Researcher: The target is Prp, a ribosomal processing cysteine protease from Clostridia. Prp enzymes trim a short N-terminal extension from one of the proteins of the large ribosomal subunit.
Target sequence: MTEITVFLKGGKPIGFDAHGHTGYAECGEDIVCAAVSAITQTAAMGVSELVRCPAALEIKYGGLYLMLEKTVKGSKLQQAELILGTMLLGLRSVEQDYSDYLKLTEREV
Starting nanobody: QVQLVESGGGLVQAGGSLRLSCAASGFTSSFRFVYWYRQAPGKEREWVAAIAVSTGNTRYADSVKGRFTISRDNAKNTVYLQMNSLKPEDTAVYYCNVIQLGLLRPPGQYWGQGTQVTVSA

Which part of the target does the nanobody sit on?

Modeller: Mostly the helical stretch from Cys33 to Glu49, plus the strand from Ala55 to Ile59, Leu64 on another strand, and nearby loop residues such as Arg52 and Pro54. It is largely a nonpolar surface with a charged edge at Glu49 and Arg52. In the starting model, CDR3 covers the greasy part, while Arg32 of CDR1 forms a salt bridge with the target's Glu49. Numbering is sequential along each chain. Structures and effects alike are computed, not measured: each effect comes from comparing how a structure prediction model scores the interfaces.

Researcher: Take p.Leu101Phe, in CDR3. Leu101 rests against the target's Gln41 and Met45. What does the substitution do?

Modeller: It is predicted to stabilize the complex, so Phe101 joins the template. The new side chain keeps both contacts and adds the target's Ala44 and Leu64. A larger, aromatic group probably covers more of this nonpolar patch. Some hydrogen bonds elsewhere are lost, including the one from Asn57 to the target's Arg52.

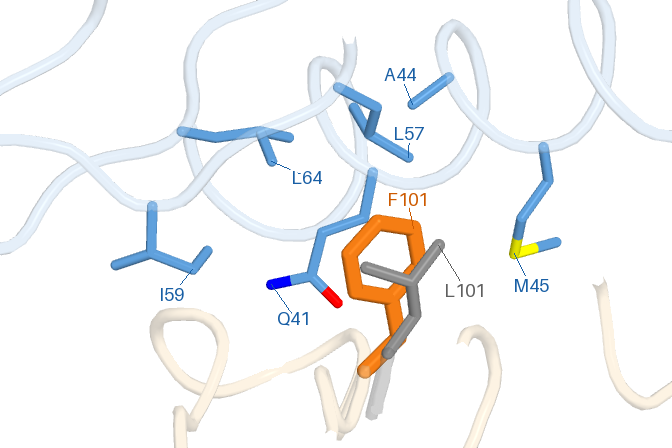
p.Leu101Phe, with the old side chain in gray, the new one in orange and target residues, including Gln41, Ala44, Met45 and Leu64, in blue. Only one of the repeated predictions is pictured each time, with dashes for its possible hydrogen bonds; the text counts only contacts that most of the models share.

Researcher: Next, p.Pro106Asp, further along CDR3. Pro106 now touches the target's Cys33.

Modeller: This mutant is expected to destabilize the complex, and the template keeps Pro106. Asp106 leaves Cys33 and sits against the target's Tyr24 instead. A charged side chain is likely a poor substitute for a nonpolar one here.

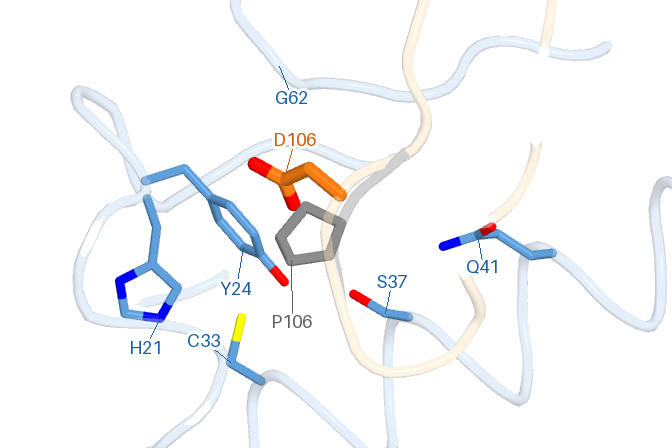
p.Pro106Asp, drawn with target residues including Tyr24, Cys33 and Gln41.

Researcher: And the neighbouring proline, with p.Pro107Thr? Pro107 lies against the target's Gln41 and Ile59.

Modeller: The computed effect is strongly destabilizing, so Pro107 stays. The model gives no reliable placement for the mutant, so its contacts can't be read. One plausible factor is that threonine is more polar than proline, beside Ile59.

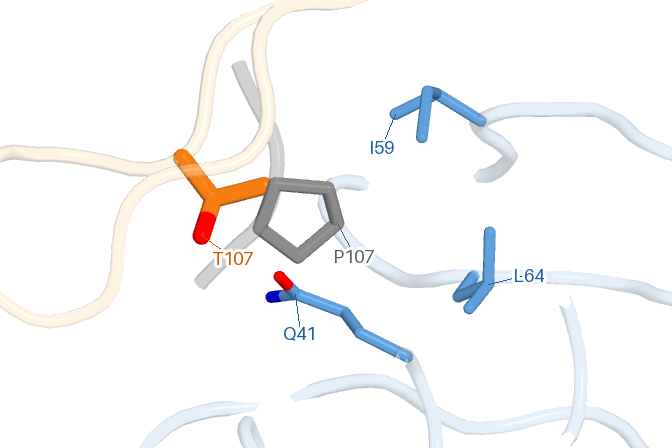
p.Pro107Thr, laid onto the earlier design's pose, near the target's Gln41, Ile59 and Leu64.

Researcher: Consider p.Leu103Ile in CDR3. Leu103 pairs with the target's Ala38 through backbone hydrogen bonds, rests on that residue, and uses its backbone to hydrogen-bond to Gln41.

Modeller: The substitution is predicted to leave stability about unchanged, and the template is not altered. Ile103 keeps all of those interactions and also touches the target's Met45. The two side chains are alike in size and greasiness, which probably explains the small effect.

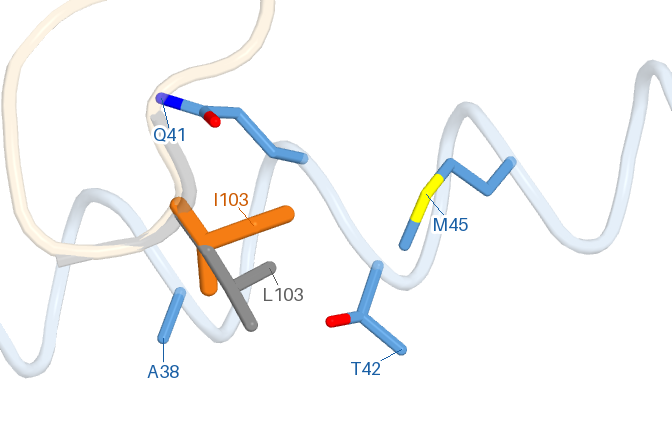
p.Leu103Ile, with the target's Ala38, Gln41, Thr42 and Met45.

Researcher: What about p.Ile99Gln, near the start of CDR3? Ile99 sits against the target's Glu58 and Ile59.

Modeller: The mutant is predicted to destabilize the complex, and Ile99 is retained. No trustworthy pose emerges, so there are no new contacts to describe. Glutamine's polar side chain is probably a weaker partner for Ile59.

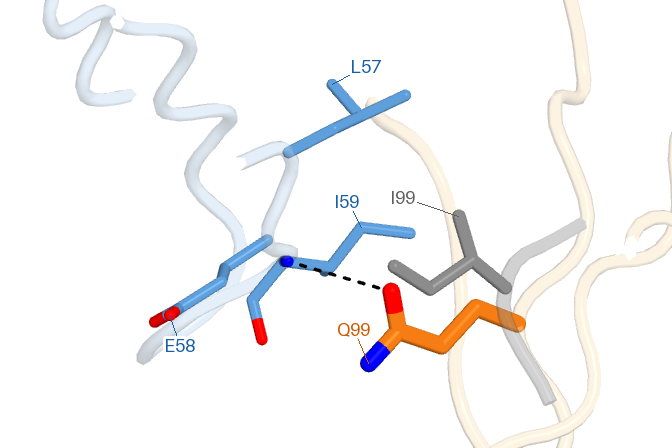
p.Ile99Gln, beside the target's Leu57, Glu58 and Ile59.

Researcher: Toward the end of CDR3, p.Gln109Phe replaces a residue that rests against the target's Ile59.

Modeller: A strong destabilization is predicted, so the template keeps Gln109. The mutant's placement is too uncertain to interpret. Phenylalanine should suit a greasy neighbour, so its bulk may be the problem, but the contacts can't confirm that.

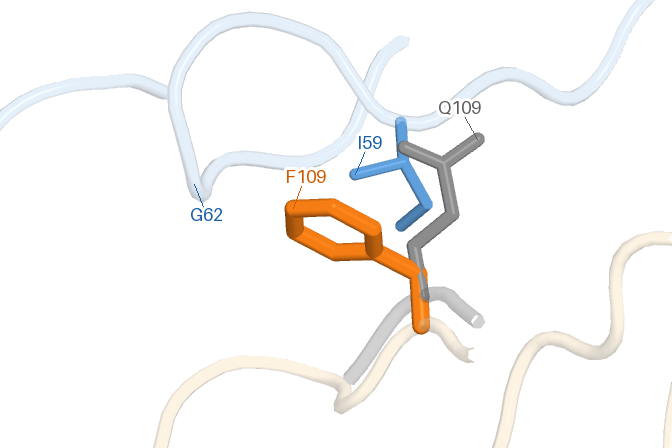
p.Gln109Phe, near the target's Ile59 and Gly62.

Researcher: Back to position 101, with p.Phe101Tyr. Phe101 touches the target's Gln41, Ala44, Met45 and Leu64. Tyrosine differs from it by a single hydroxyl.

Modeller: That mutant is predicted to destabilize the complex strongly, and Phe101 stays. The model does not commit to a pose. The added polar hydroxyl is probably unwelcome among largely nonpolar neighbours.

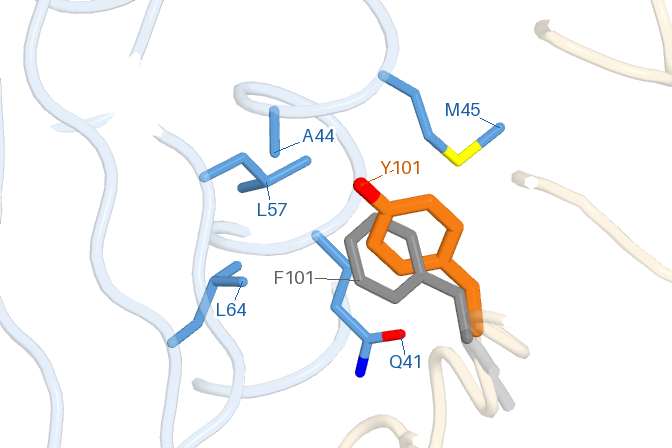
p.Phe101Tyr, surrounded by the target's Gln41, Ala44, Met45, Leu57 and Leu64.

Researcher: And p.Ile99Pro? It keeps a nonpolar side chain where Ile99 meets the target's Glu58 and Ile59.

Modeller: The predicted result is a large destabilization, so the template still carries Ile99. Again the pose is unreliable. Proline is nonpolar but has a rigid ring, so the loop may no longer adopt the shape it needs.

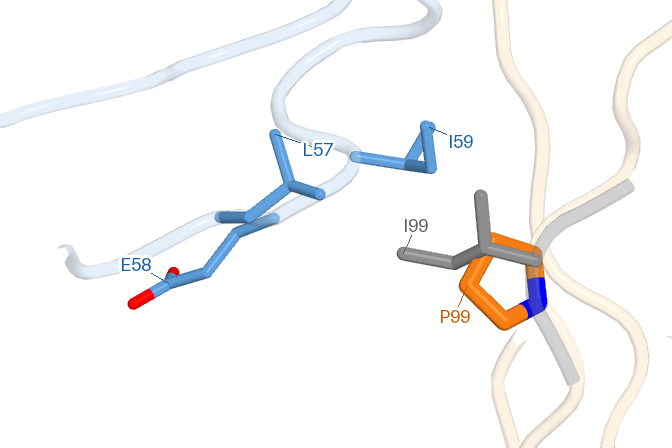
p.Ile99Pro, laid onto the earlier design's pose, with the target's Leu57, Glu58 and Ile59.

Researcher: Moving to CDR1, p.Phe33Pro. Phe33 lies against the target's Ser48 and Leu57.

Modeller: Here too the substitution is predicted to destabilize the complex, and Phe33 remains. The mutant has no dependable placement. Losing a broad aromatic ring likely leaves this part of the surface less well covered.

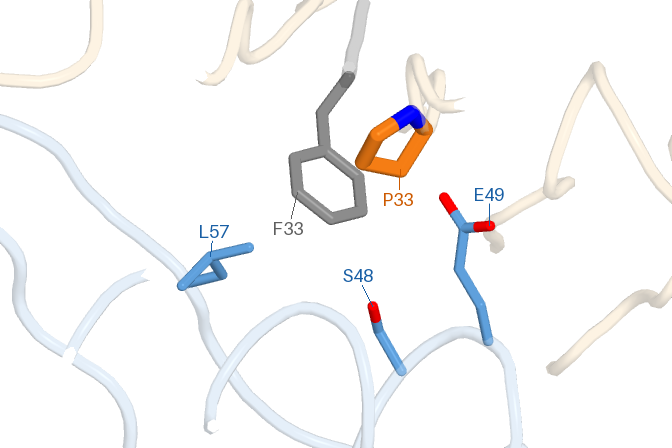
p.Phe33Pro, facing the target's Ser48, Glu49 and Leu57.

Researcher: In CDR2, p.Thr55Val. Thr55 rests against the target's Glu49.

Modeller: This one is predicted to stabilize the complex, and Val55 enters the template. Yet the listed contact is the same, with Val55 still against Glu49, so the contacts don't explain the gain.

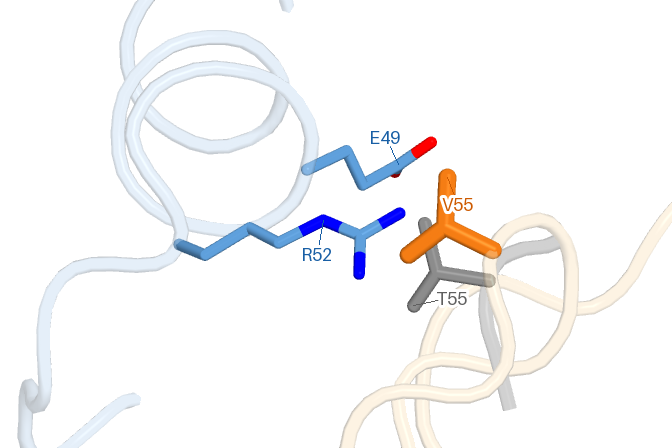
p.Thr55Val, close to the target's Glu49 and Arg52.

Researcher: On that template, p.Phe101Lys puts a positive charge where Phe101 meets the target's Gln41, Ala44, Met45 and Leu64.

Modeller: The complex is predicted to be strongly destabilized, so Phe101 is kept. The binding pose itself shifts: Lys101 touches Gln41 and Ile59, and the contacts with Ala44, Met45 and Leu64 vanish. A charged side chain is probably ill-suited to that greasy patch.

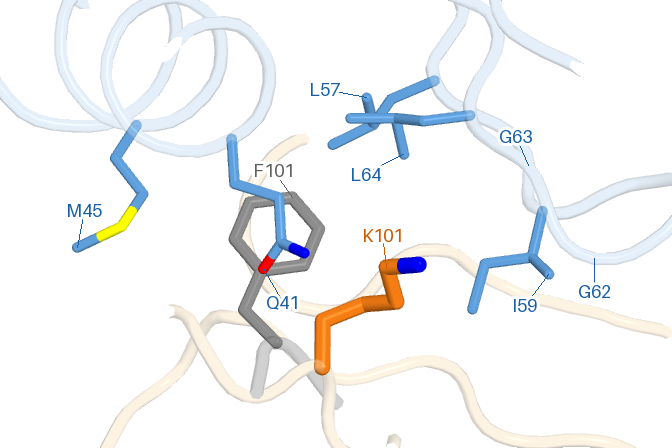
p.Phe101Lys, with target residues including Gln41, Met45, Ile59 and Leu64.

Researcher: What if the residue stays nonpolar but shrinks, as in p.Phe101Ile? The starting contacts are the same four.

Modeller: A destabilizing effect is predicted, and the template is unchanged. Ile101 still reaches the target's Gln41 and Met45 but not Ala44 or Leu64, and Leu104 loses its contact with Ala34. The smaller side chain probably fills the patch less completely.

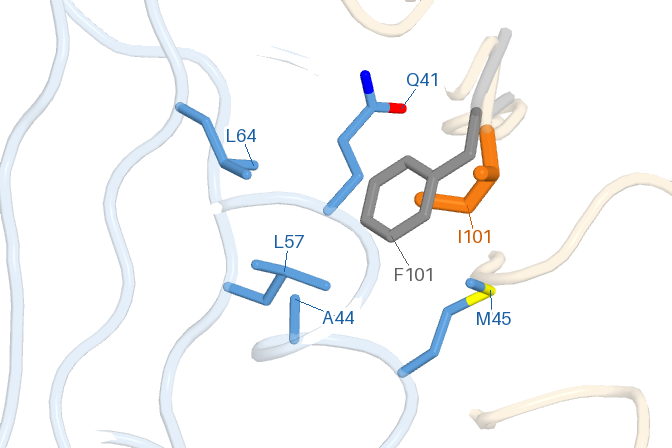
p.Phe101Ile, among the target's Gln41, Ala44, Met45, Leu57 and Leu64.

Researcher: Does p.Gln109Phe behave differently now that Val55 is present? Gln109 still lies against the target's Ile59.

Modeller: It is again predicted to destabilize the complex, though less severely than before, and Gln109 stays. This time Phe109 is placed well enough to read, and it also rests on Ile59. The contact list therefore shows no clear cost; excess bulk remains only a possibility.

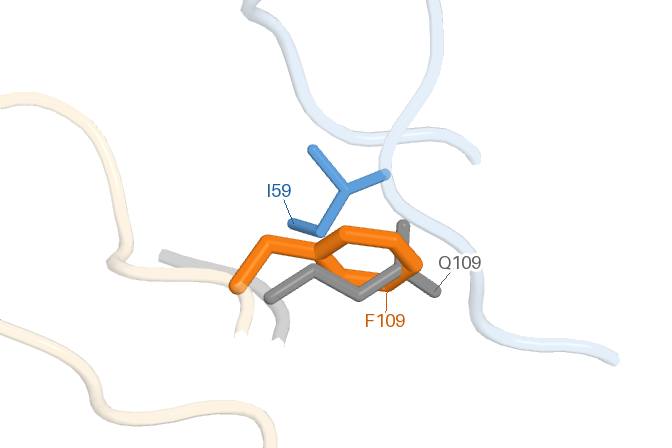
p.Gln109Phe on the Val55 template, beside the target's Ile59.

Researcher: Now p.Phe33Tyr in CDR1, where Phe33 touches the target's Ser48 and Leu57.

Modeller: The mutant is predicted to stabilize the complex, so Tyr33 becomes part of the template. It keeps both contacts, adds one with the target's Glu49 and hydrogen-bonds to it. Retaining the aromatic ring while offering a polar group to a charged neighbour is the likely benefit.

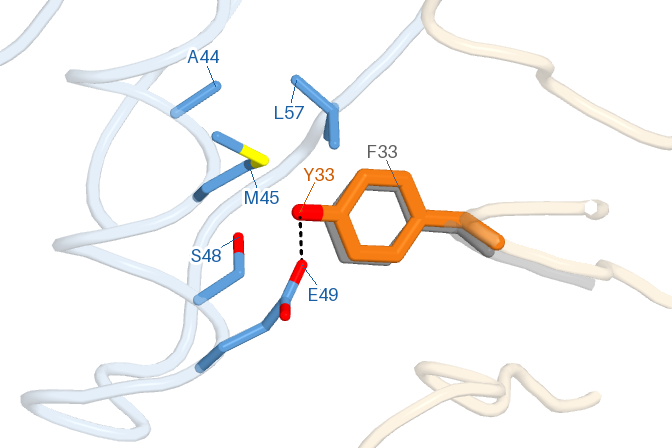
p.Phe33Tyr, with the target's Ala44, Met45, Ser48, Glu49 and Leu57.

Researcher: p.Gly108Ala is a small change in CDR3. Gly108 has only a marginal contact with the target's Ile59.

Modeller: The substitution is predicted to stabilize the complex, and Ala108 is carried forward. Ala108 has no lasting contact with the target, while Arg59 in CDR2 now rests against the target's Pro54. Nothing at position 108 itself accounts for the gain.

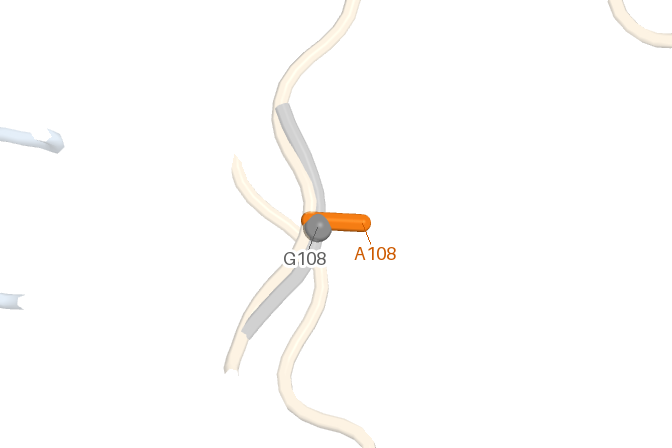
p.Gly108Ala, with no target residue close enough to be drawn.

Researcher: Another glycine, then: p.Gly102Asn. Gly102 hydrogen-bonds to the target's Gln41 through its backbone.

Modeller: The predicted effect is close to neutral, and the template keeps Gly102. Asn102 makes the same backbone hydrogen bond, although Leu103 loses its packing against Ala38. Because the backbone makes the key contact, the side chain probably matters less.

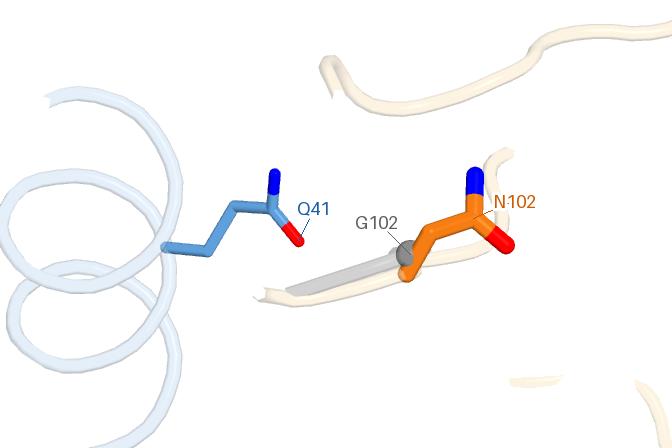
p.Gly102Asn, next to the target's Gln41.

Researcher: Returning to CDR2, p.Val55Gln. Val55 now touches the target's Glu49 and Arg52, and its backbone hydrogen-bonds to Arg52.

Modeller: The substitution is predicted to destabilize the complex, so Val55 stays. Gln55 holds on to Glu49 but loses both interactions with Arg52. The longer side chain may fit less well than compact valine.

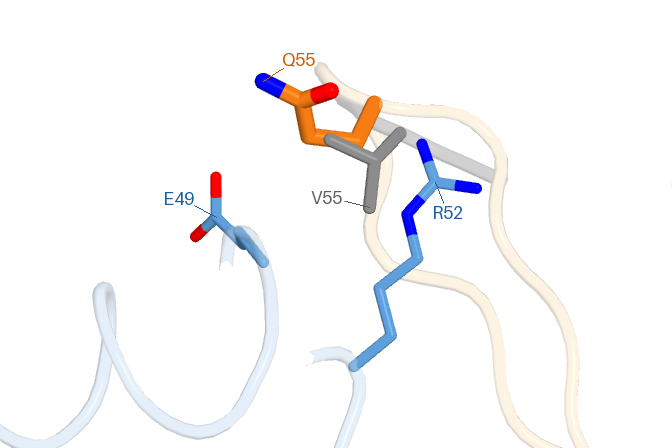
p.Val55Gln, between the target's Glu49 and Arg52.

Researcher: Next door, p.Ser54His. Ser54 hydrogen-bonds to the target's Glu49.

Modeller: Little net change in stability is predicted, and Ser54 remains. His54 only grazes Glu49 and the hydrogen bond is gone. The contacts alone would suggest a loss, so they don't explain the neutral result.

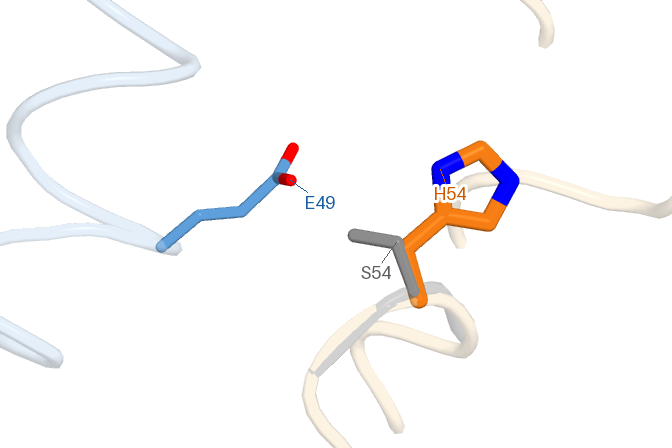
p.Ser54His, close to the target's Glu49.

Researcher: And p.Val55Leu, which stays nonpolar but adds length where Val55 meets the target's Glu49 and Arg52?

Modeller: It is predicted to be strongly destabilizing, and the template keeps Val55. Leu55 touches Glu49 but not Arg52. Asn57 gains a hydrogen bond to Arg52, while Arg59 loses its hydrogen bond to the backbone of Ala55 and Ile99 its contact with Glu58. As with glutamine, extra length is the likely difficulty.

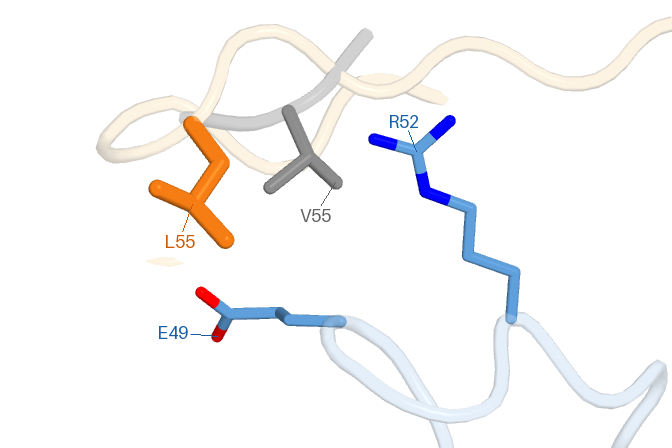
p.Val55Leu, with the target's Glu49 and Arg52.

Researcher: Which design ends up as the overall best?

Modeller: The template carrying p.Phe33Tyr/p.Thr55Val/p.Leu101Phe/p.Gly108Ala. It is predicted to be far more stable in complex than the starting design, with a confidently modelled interface. Whether it binds in reality is unknown.
Final nanobody: QVQLVESGGGLVQAGGSLRLSCAASGFTSSFRYVYWYRQAPGKEREWVAAIAVSVGNTRYADSVKGRFTISRDNAKNTVYLQMNSLKPEDTAVYYCNVIQFGLLRPPAQYWGQGTQVTVSA

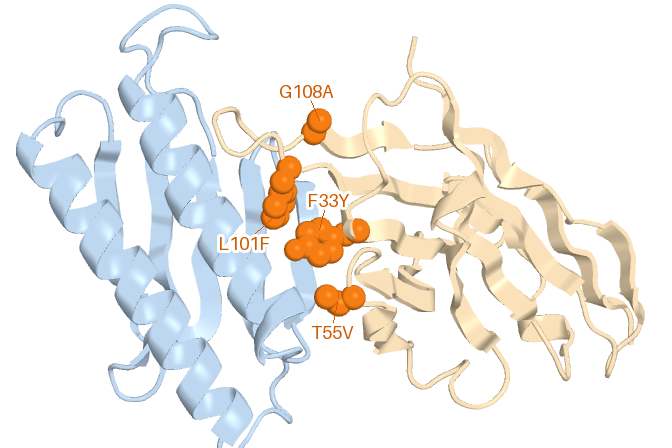
The whole final complex, with the target in pale blue, the nanobody in pale orange and the side chains that differ from the start as orange spheres.

Researcher: So what does this target want from a binder?

Modeller: The predictions favor a large, purely nonpolar aromatic at position 101, against the target's Gln41, Ala44, Met45 and Leu64. Phenylalanine does better there than leucine or isoleucine, and a hydroxyl or a charge costs a lot. Position 99 favors isoleucine over glutamine or proline, and the prolines at 106 and 107 are best left alone, though each has only one substitution behind it.

At the charged edge, position 33 favors an aromatic that can also hydrogen-bond to the target's Glu49, which makes tyrosine the best of the three residues tried. Position 55 favors compact valine: threonine is less favorable, and the longer glutamine and leucine are worse than valine. Position 54 tolerates histidine. Arg32 forms a salt bridge with Glu49 and Arg59 with Glu69; both look worth keeping, but neither is tested.

Along CDR3, backbone hydrogen bonds to Gln41 from Gly102, Leu103 and Arg105 help hold the loop in the model, and modest side-chain changes at 102 and 103 are tolerated. Gln109 is better kept than replaced by phenylalanine. Alanine at 108 is favored for reasons the contacts don't reveal. Above all, avoid polar or charged groups in the greasy patch, and be wary of extra length at position 55.